# Designing a nanobody against a probable 2-phosphosulfolactate phosphatase

The target is a probable 2-phosphosulfolactate phosphatase from Bacteroidota, possibly one domain of the full protein.

Target sequence: MKTVEVCLSPKLYSEKLTEGGFITVITDIFRATTSVVAALDYGIKAILPVADLERARGLKRQGYVVAAEREGIKLDFADIGNSATEFFHPELIGKTIAYSTTNGVKAINMSSDAQEVLLGAFMNLSAVAERLSKKEESVVIFCSGWKNKVNLEDTLFAGALATLMTEKYGYTTNCDSAHLAMDLWQIARNDLFSYIEKSSHRHRLAHVISKELVEYTFTLDSSKMVPVFRGGLLVAGD

Starting nanobody (VHH): DVQLQESGGGLVQAGGSLRLSCAASGSTSSIKMMGWWRQAPGKEREFVARIYTPDNTNLADSVKGRFTISIDSAENTLALQMNRLKPEDTAVYYCFAITSRLYWGQGTQVTVSS

Here is the predicted structure of the unmutated complex.
Amino acid sequence: MKTVEVCLSPKLYSEKLTEGGFITVITDIFRATTSVVAALDYGIKAILPVADLERARGLKRQGYVVAAEREGIKLDFADIGNSATEFFHPELIGKTIAYSTTNGVKAINMSSDAQEVLLGAFMNLSAVAERLSKKEESVVIFCSGWKNKVNLEDTLFAGALATLMTEKYGYTTNCDSAHLAMDLWQIARNDLFSYIEKSSHRHRLAHVISKELVEYTFTLDSSKMVPVFRGGLLVAGD
Amino acid sequence: DVQLQESGGGLVQAGGSLRLSCAASGSTSSIKMMGWWRQAPGKEREFVARIYTPDNTNLADSVKGRFTISIDSAENTLALQMNRLKPEDTAVYYCFAITSRLYWGQGTQVTVSS
Repeated sequence: MKTVEVCLSPKLYSEKLTEGGFITVITDIFRATTSVVAALDYGIKAILPVADLERARGLKRQGYVVAAEREGIKLDFADIGNSATEFFHPELIGKTIAYSTTNGVKAINMSSDAQEVLLGAFMNLSAVAERLSKKEESVVIFCSGWKNKVNLEDTLFAGALATLMTEKYGYTTNCDSAHLAMDLWQIARNDLFSYIEKSSHRHRLAHVISKELVEYTFTLDSSKMVPVFRGGLLVAGD
Repeated sequence: DVQLQESGGGLVQAGGSLRLSCAASGSTSSIKMMGWWRQAPGKEREFVARIYTPDNTNLADSVKGRFTISIDSAENTLALQMNRLKPEDTAVYYCFAITSRLYWGQGTQVTVSS
């Protein structure tokens, strides 16, 4: 019987109960995984995640288009910021873009024990679930959080995905974090936009993310794109 | 700023067809994506279709094979051709456009009678 487990924070990932072969789904709703799904959906060829800003500067000098922000502000050397709509330029189609993300690189590095690493956001929720359902492996949902703390938006995605996996695809769970996430999703799903106003990270990003763009972030199933980590890059899955 | 105006909604029998239009005006050269959402009474908003370019489109599974999204870039007019309509397609259909911001139309009612 295939299982779904939720790790609500990076601090809990090493303590996961799932053994054997498994697939990890990384979620970082504000903003890394949402932005990567949007970029690849638009037609970007690949995303090169980079944590270190000096490495990002070096990639810029090598000719990469670089997406980088600090404290929600685009850095002077960067070509674009980190928000999803920053990627919607025709001249970027077919390119590999370096994307500065400390949490994203951290989550990927911690997921080295997974058979496959996928990125999930509300935009590709059903597509992620469908891809997982065709695999033999159990699933670990990795919530990136904020400074190793639990956050609402990642937990809500984890609950939504776990609900689909258990209710539609017959997965089971004995993980209380999965039960908590699924219950949170049930509470929030009928008025998700109102509920997310509680998010501390939503408020930290209020100066760069319009209310309307938050609505876009929480649009379910607007993309069939499932990014996979392969060969050091985030690329379109099949 | 971008303004969006939907048209073409109405009442149709199951199995019938409708064509929705969305005219964009204002700063239309900055539009990077357009699409359609819908909302039935008492239900969550549901993604229907989006378009970046004529060759880069996506439709929700619930409408795939029945609906077609297109855009006349010269007129900045988005269209949704809806064929083989079902009572479940009954909803208010909203046009949306993305620049650095997200813009919504006022919505147009589609009612599919059995």

The site combines helical target residues, including Asp41, Tyr42, Thr85, Glu212, Glu215 and Tyr216, with loops bearing Phe88 and the stretch from Thr219 to Lys224. The nanobody meets it with all three CDR loops and part of its framework. Numbering runs sequentially along each chain and follows no antibody scheme.

All structures and binding effects here come from computation, not experiment. Each mutant is built on the best nanobody so far, the incumbent, and compared with it.

## Y52V and L102M

What happens when CDR2 trades a tyrosine for valine and CDR3 a leucine for methionine?

Result: Predicted affinity is higher, and both mutations are kept. The binder's Tyr52 hydrogen-bonds to target Asp41 and rests against Asp41, Tyr42 and Phe88, whereas valine reaches only Tyr42. Binder Met102 retains leucine's contact with target Tyr216 but loses Glu212.

Elsewhere, binder Arg50 gains a hydrogen bond to the backbone of target Asp41, and binder Glu44 meets target Asn190. These gains may offset the losses, but neither mutation can be credited alone.

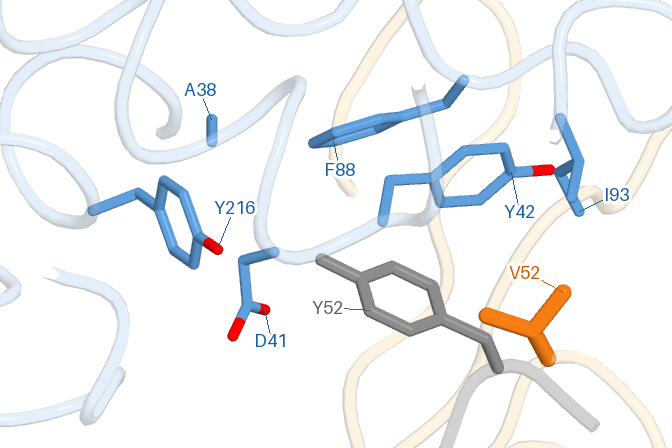
Y52V near target Asp41, Tyr42 and Phe88, with the old side chain gray, the new one orange and target residues blue. The close-ups each come from a single predicted structure, whose polar contacts are dashed; the description keeps to bonds found in a majority of the models.

## R50F, I98S and T99S

How does phenylalanine in CDR2 fare alongside a pair of serines in CDR3?

Result: This mutant is predicted to bind far more weakly, and no reliable complex emerges. Phenylalanine cannot reproduce binder Arg50's salt bridge to target Asp41, and serine lacks the greasy bulk that Ile98 sets against target Phe88. Either loss could matter, while binder Thr99 only grazes target Thr85.

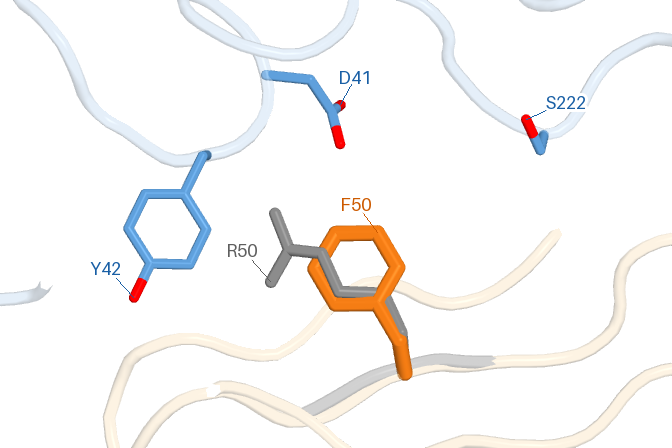
R50F laid onto the earlier design's pose, with target Asp41, Tyr42 and Ser222.

## V52Y, S100E and R101K

What if tyrosine returns to CDR2 while CDR3 takes a glutamate and a lysine?

Result: The modelled interaction gets stronger, making this the incumbent. Binder Tyr52 regains its hydrogen bond to target Asp41 and its packing with Phe88. Glu100 and Lys101 merely brush the target near Ser210.

Binder Lys32 now bonds to the backbone of target Thr85, Met33 meets target Tyr216, and Met102 reaches target Glu212. Meanwhile, binder Arg50 loses its backbone bond and Ile98 leaves target Phe88. Tyrosine's ring and hydroxyl plausibly suit this aromatic and acidic patch, though its contribution is not isolated.

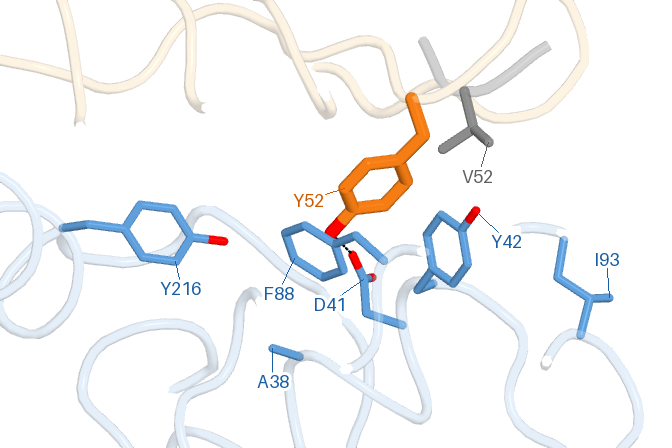
V52Y beside target Asp41, Tyr42 and Phe88.

## N56S, N58Y and I98N

Suppose both CDR2 asparagines are replaced and Ile98 in CDR3 turns polar. What follows?

Result: Predicted affinity falls sharply, with no dependable pose. In the incumbent, Asn56 and Asn58 hydrogen-bond to the backbones of target Tyr42 and Ser222, respectively, and Ile98 lies against target Tyr216. Backbone bonds demand precise reach, which a shorter serine or bulkier tyrosine may miss, but the blame cannot be divided.

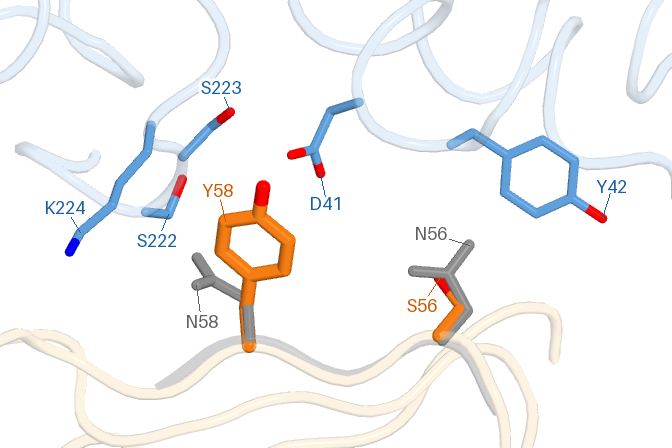
N58Y and N56S laid onto the earlier design's pose, near target Asp41, Tyr42 and Ser222.

## D55G

What does removing an acidic side chain from CDR2 do?

Result: D55G is expected to help, and it is carried forward. Neither aspartate nor glycine makes a lasting contact with the target, but the neighbouring binder Pro54 now settles against target Tyr42 and Ile93. Glycine permits backbone angles that other residues resist, so it may let the loop fit more closely.

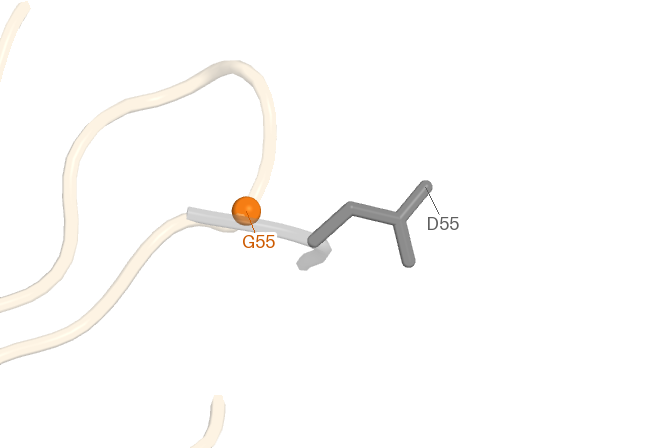
D55G, with no target residue near enough to be drawn.

## Y52E

What does glutamate do in place of the CDR2 tyrosine?

Result: The modelled interaction becomes much weaker, and the nanobody finds no convincing placement. The mutation removes the ring that meets target Tyr42 and Phe88, and would put a negative charge beside target Asp41. Since valine is tolerated here in an earlier mutant, repulsion or burial of that charge is a likelier cause than loss of the ring alone.

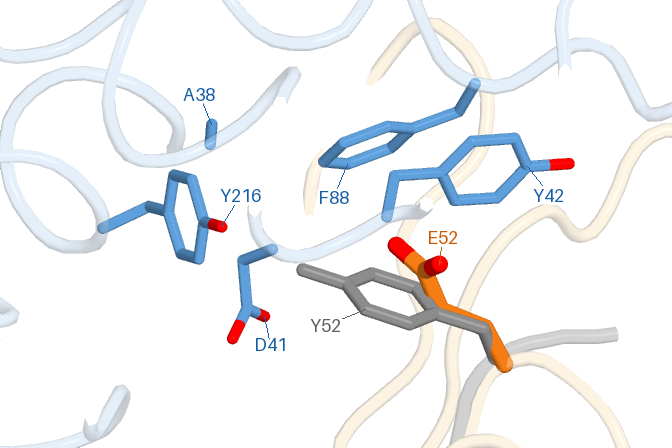
Y52E laid onto the earlier design's pose, near target Asp41, Tyr42 and Phe88.

## T99S

What is the effect of trimming a methyl group from CDR3?

Result: Predicted affinity is lower, so Thr99 stays. Threonine and serine both just skim target Thr85. Binder Glu100 even ceases to sit near the like-charged target Glu86, so the contacts do not explain the decline. Threonine's branching may help shape the loop.

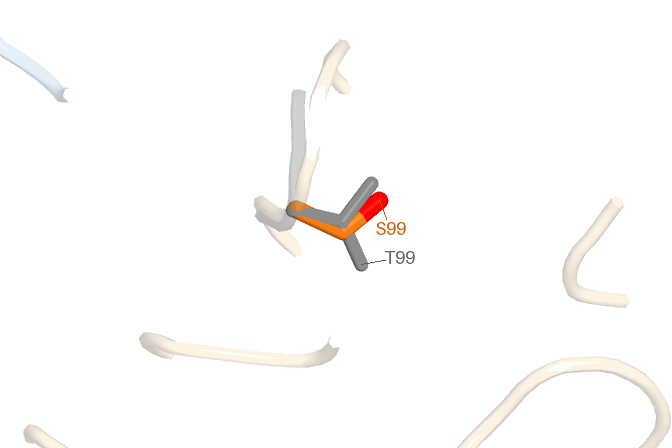
T99S, with no target residue within drawing range.

## N58V

How does valine compare with asparagine at this CDR2 position?

Result: N58V is expected to hurt badly, leaving no trustworthy pose. The binder's Asn58 hydrogen-bonds to the backbone of target Ser222, which valine's side chain cannot do. Because this mutation comes alone, it suggests that the small polar amide matters, and it could also account for the earlier decline involving N58Y.

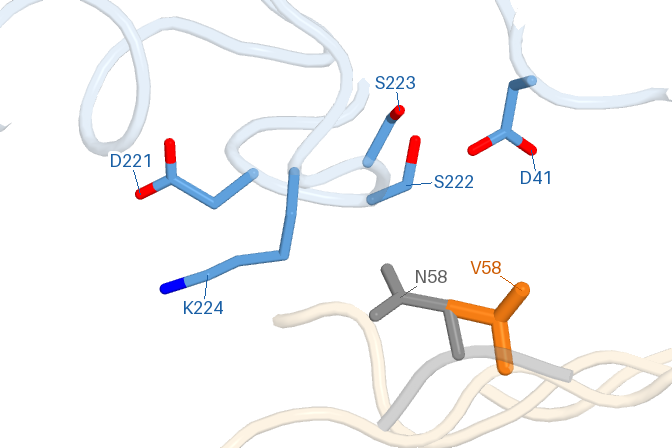
N58V near target Asp41, Asp221 and Ser222.

## M33A

What happens when a CDR1 methionine shrinks to alanine?

Result: The nanobody is predicted to bind more tightly, and Ala33 joins the incumbent. Alanine gives up methionine's contact with target Tyr216. However, binder Ile98 regains target Phe88, Arg50 bonds to the backbone of target Ser222, and Glu44 packs against target Arg189. Binder Glu100 also no longer sits near target Glu86. The smaller side chain may allow the surrounding interface to seat better.

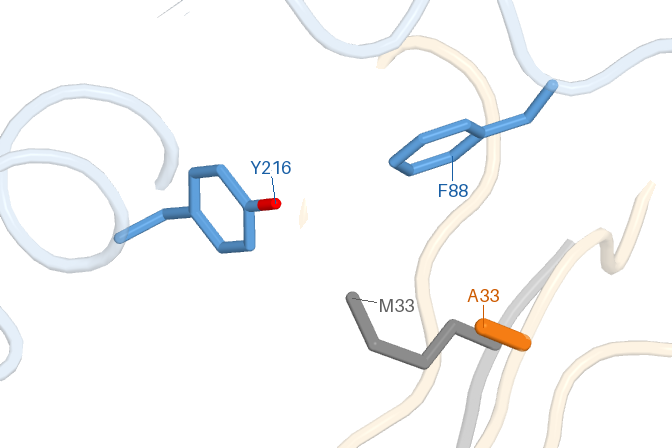
M33A with target Phe88 and Tyr216.

## I98F

What comes of exchanging the CDR3 isoleucine for an aromatic ring?

Result: The modelled interaction weakens, and isoleucine is retained. Both side chains touch target Thr85, Phe88 and Tyr216. Binder Trp37 gains contact with target Ser222 and Glu100 bonds to target Thr85, but binder Glu44 and Met102 lose their packing on target Arg189 and Glu212. Binder Asp61 also approaches the like-charged target Glu130. The larger ring may nudge the whole nanobody into a less favorable position.

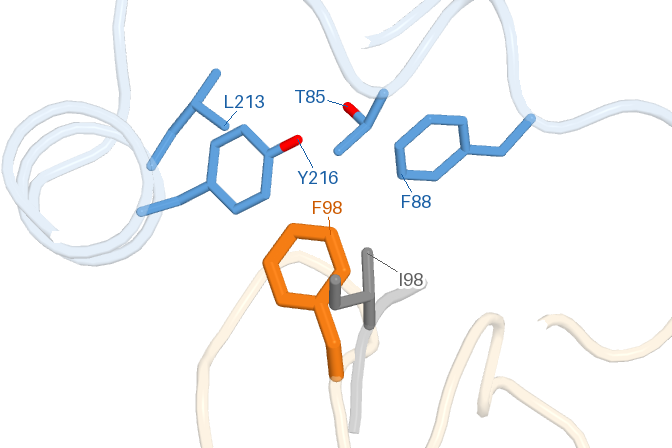
I98F among target Thr85, Phe88, Leu213 and Tyr216.

## T53V and M102Y

How does a valine in CDR2 combine with a tyrosine in CDR3?

Result: Predicted affinity is far lower. Binder Tyr102 touches target Glu212 and Tyr216 just as methionine does, and position 53 has no stable target contact in either form. The losses lie elsewhere: binder Lys32's bond to target Thr85, Glu44's packing on target Arg189, and Pro54's on target Tyr42. Either added bulk at 102 or a reshaped CDR2 could be responsible.

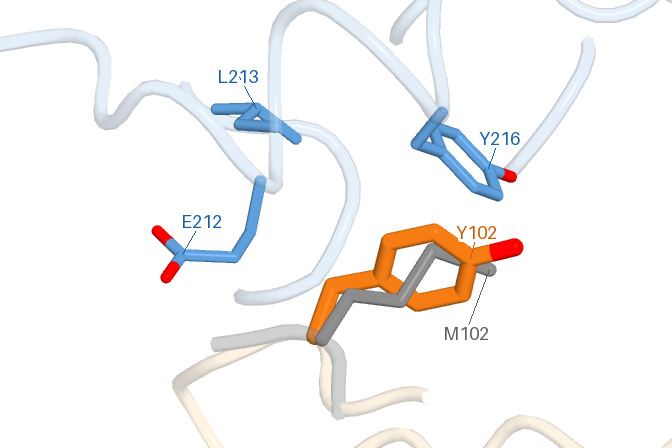
M102Y beside target Glu212, Leu213 and Tyr216.

## A33M, T53D and M102L

What if two starting residues return while CDR2 acquires an aspartate?

Result: Together these mutations are expected to hurt considerably. Binder Met33 recovers target Tyr216, Leu102 keeps methionine's partners, and Asp53 makes no lasting contact. Framework Trp37 and Phe47 gain target Ser222 and Asp221, but binder Arg50 loses its bond to target Ser222, and Pro54 leaves target Tyr42 and Pro90.

Both mutants that replace Thr53 loosen Pro54, hinting that threonine supports the loop. Neither isolates it, and this one also undoes the favorable M33A.

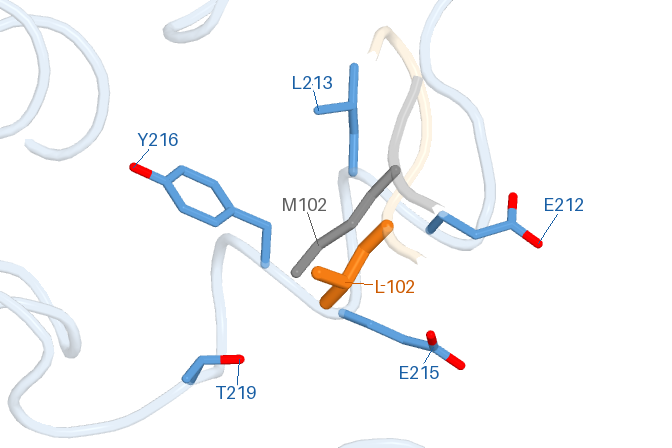
M102L near target Glu212, Leu213 and Tyr216.

## R50Y, Y52W and N56R

What do tyrosine, tryptophan and arginine do together in CDR2?

Result: Much weaker binding is predicted, and the complex cannot be placed reliably. The mutations remove binder Arg50's salt bridge and Tyr52's hydroxyl, both directed at target Asp41, plus the Asn56 amide that bonds to target Tyr42's backbone. Lost polar pairing and crowding are both plausible causes.

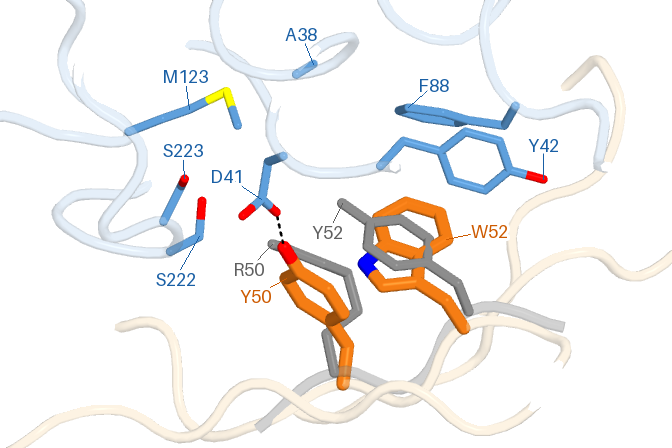
Y52W and R50Y near target Asp41, Tyr42, Phe88 and Ser222.

## N56L, N58D and T99D

What follows from a leucine and an aspartate in CDR2, with another aspartate in CDR3?

Result: Predicted affinity drops steeply, and no credible pose remains. In this incumbent, Asn58 hydrogen-bonds to target Asp41, so aspartate would replace a donor with a repelling charge. Leucine cannot make binder Asn56's bond to target Tyr42, and Asp99 adds charge near target Thr85. Any of these could contribute.

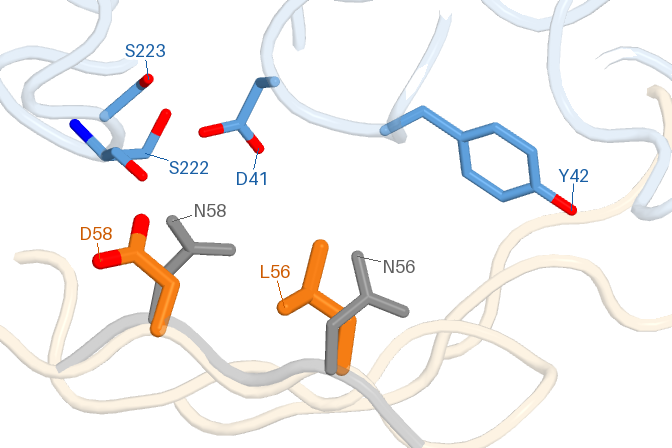
N58D and N56L laid onto the earlier design's pose, near target Asp41, Tyr42 and Ser222.

## P54F and E100R

How does the nanobody respond to phenylalanine in CDR2 and a charge reversal in CDR3?

Result: The modelled interaction is far weaker, with no settled pose. Binder Pro54 nestles against target Tyr42, Pro90 and Ile93, whereas Glu100 only skirts target Thr85 and Leu213. Replacing the compact, rigid proline seems the likelier cause, though the charge reversal is not ruled out.

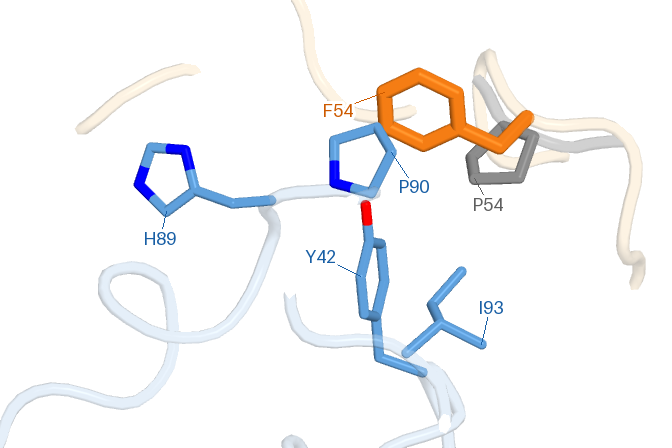
P54F laid onto the earlier design's pose, with target Tyr42, His89, Pro90 and Ile93.

## Y52K and N56R

What is the effect of adding two positive charges to CDR2?

Result: This pair is predicted to bind much more weakly and yields no reliable complex. Lysine might seem to suit target Asp41, but binder Arg50 already pairs with that residue. The mutant gives up Tyr52's aromatic packing and Asn56's bond to the target backbone, and long charged side chains may fit poorly in their place.

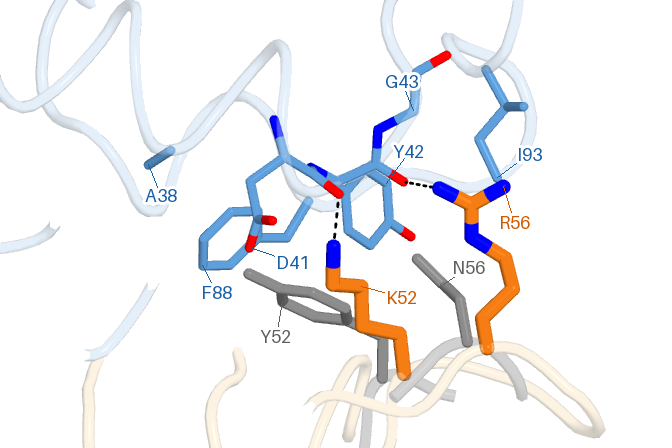
Y52K and N56R near target Asp41, Tyr42 and Phe88.

## R50E, Y52R and E100D

What if CDR2's arginine moves to position 52, glutamate takes its place, and the CDR3 acid shortens?

Result: A large loss of affinity is predicted, without a dependable pose. Binder Glu50 would face target Asp41 with the same charge, and Arg52 apparently cannot compensate. E100D alters only a marginal contact, so the CDR2 mutations are the stronger suspects.

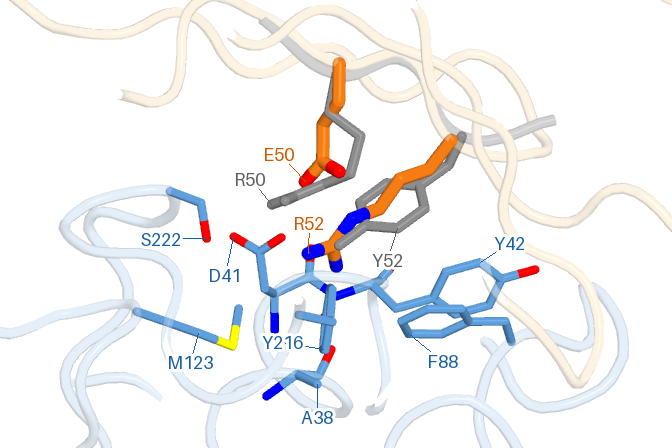
Y52R and R50E laid onto the earlier design's pose, near target Asp41, Tyr42, Phe88 and Ser222.

## The best design

The best design is the incumbent established by M33A, which also carries D55G, S100E, R101K and L102M. Its modelled interface is confident, and its predicted affinity is far higher than the starting nanobody's.

Final sequence: DVQLQESGGGLVQAGGSLRLSCAASGSTSSIKAMGWWRQAPGKEREFVARIYTPGNTNLADSVKGRFTISIDSAENTLALQMNRLKPEDTAVYYCFAITEKMYWGQGTQVTVSS

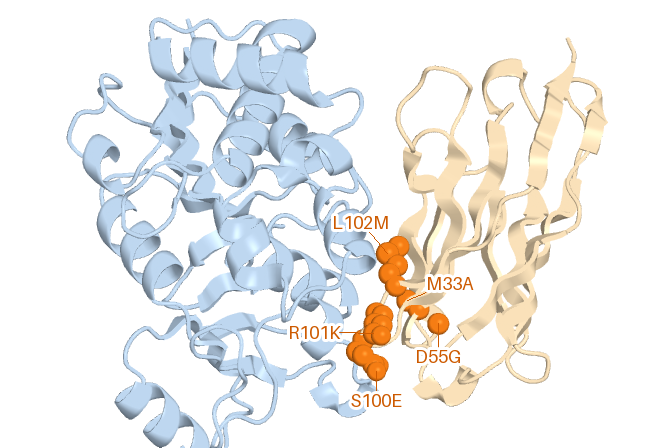
The final complex, with the target pale blue, the binder pale orange and side chains that differ from the start as orange spheres.

## What this target wants from a binder

The predictions favor a CDR2 organized around target Asp41 and Tyr42. Binder Arg50 supplies a positive charge, Tyr52 a ring and hydroxyl, Asn56 and Asn58 short hydrogen-bonding amides, and Pro54 compact packing. Single mutations support positions 52 and 58, while evidence for the others comes from combinations.

Against target Phe88 and Tyr216, the models favor moderate hydrophobic bulk, supplied by binder Ile98 and Met102. Binder Lys32 bonds to target Thr85, and framework Arg45 and Asp61 form salt bridges with target Glu215 and Lys224, though these binder positions go untested.

Small residues are favored at binder positions 33 and 55, apparently because they let other residues fit better. The predictions argue against acidic side chains facing target Asp41, wholesale replacement of CDR2's polar contacts, phenylalanine at binder position 98, and serine in place of the binder's Thr99.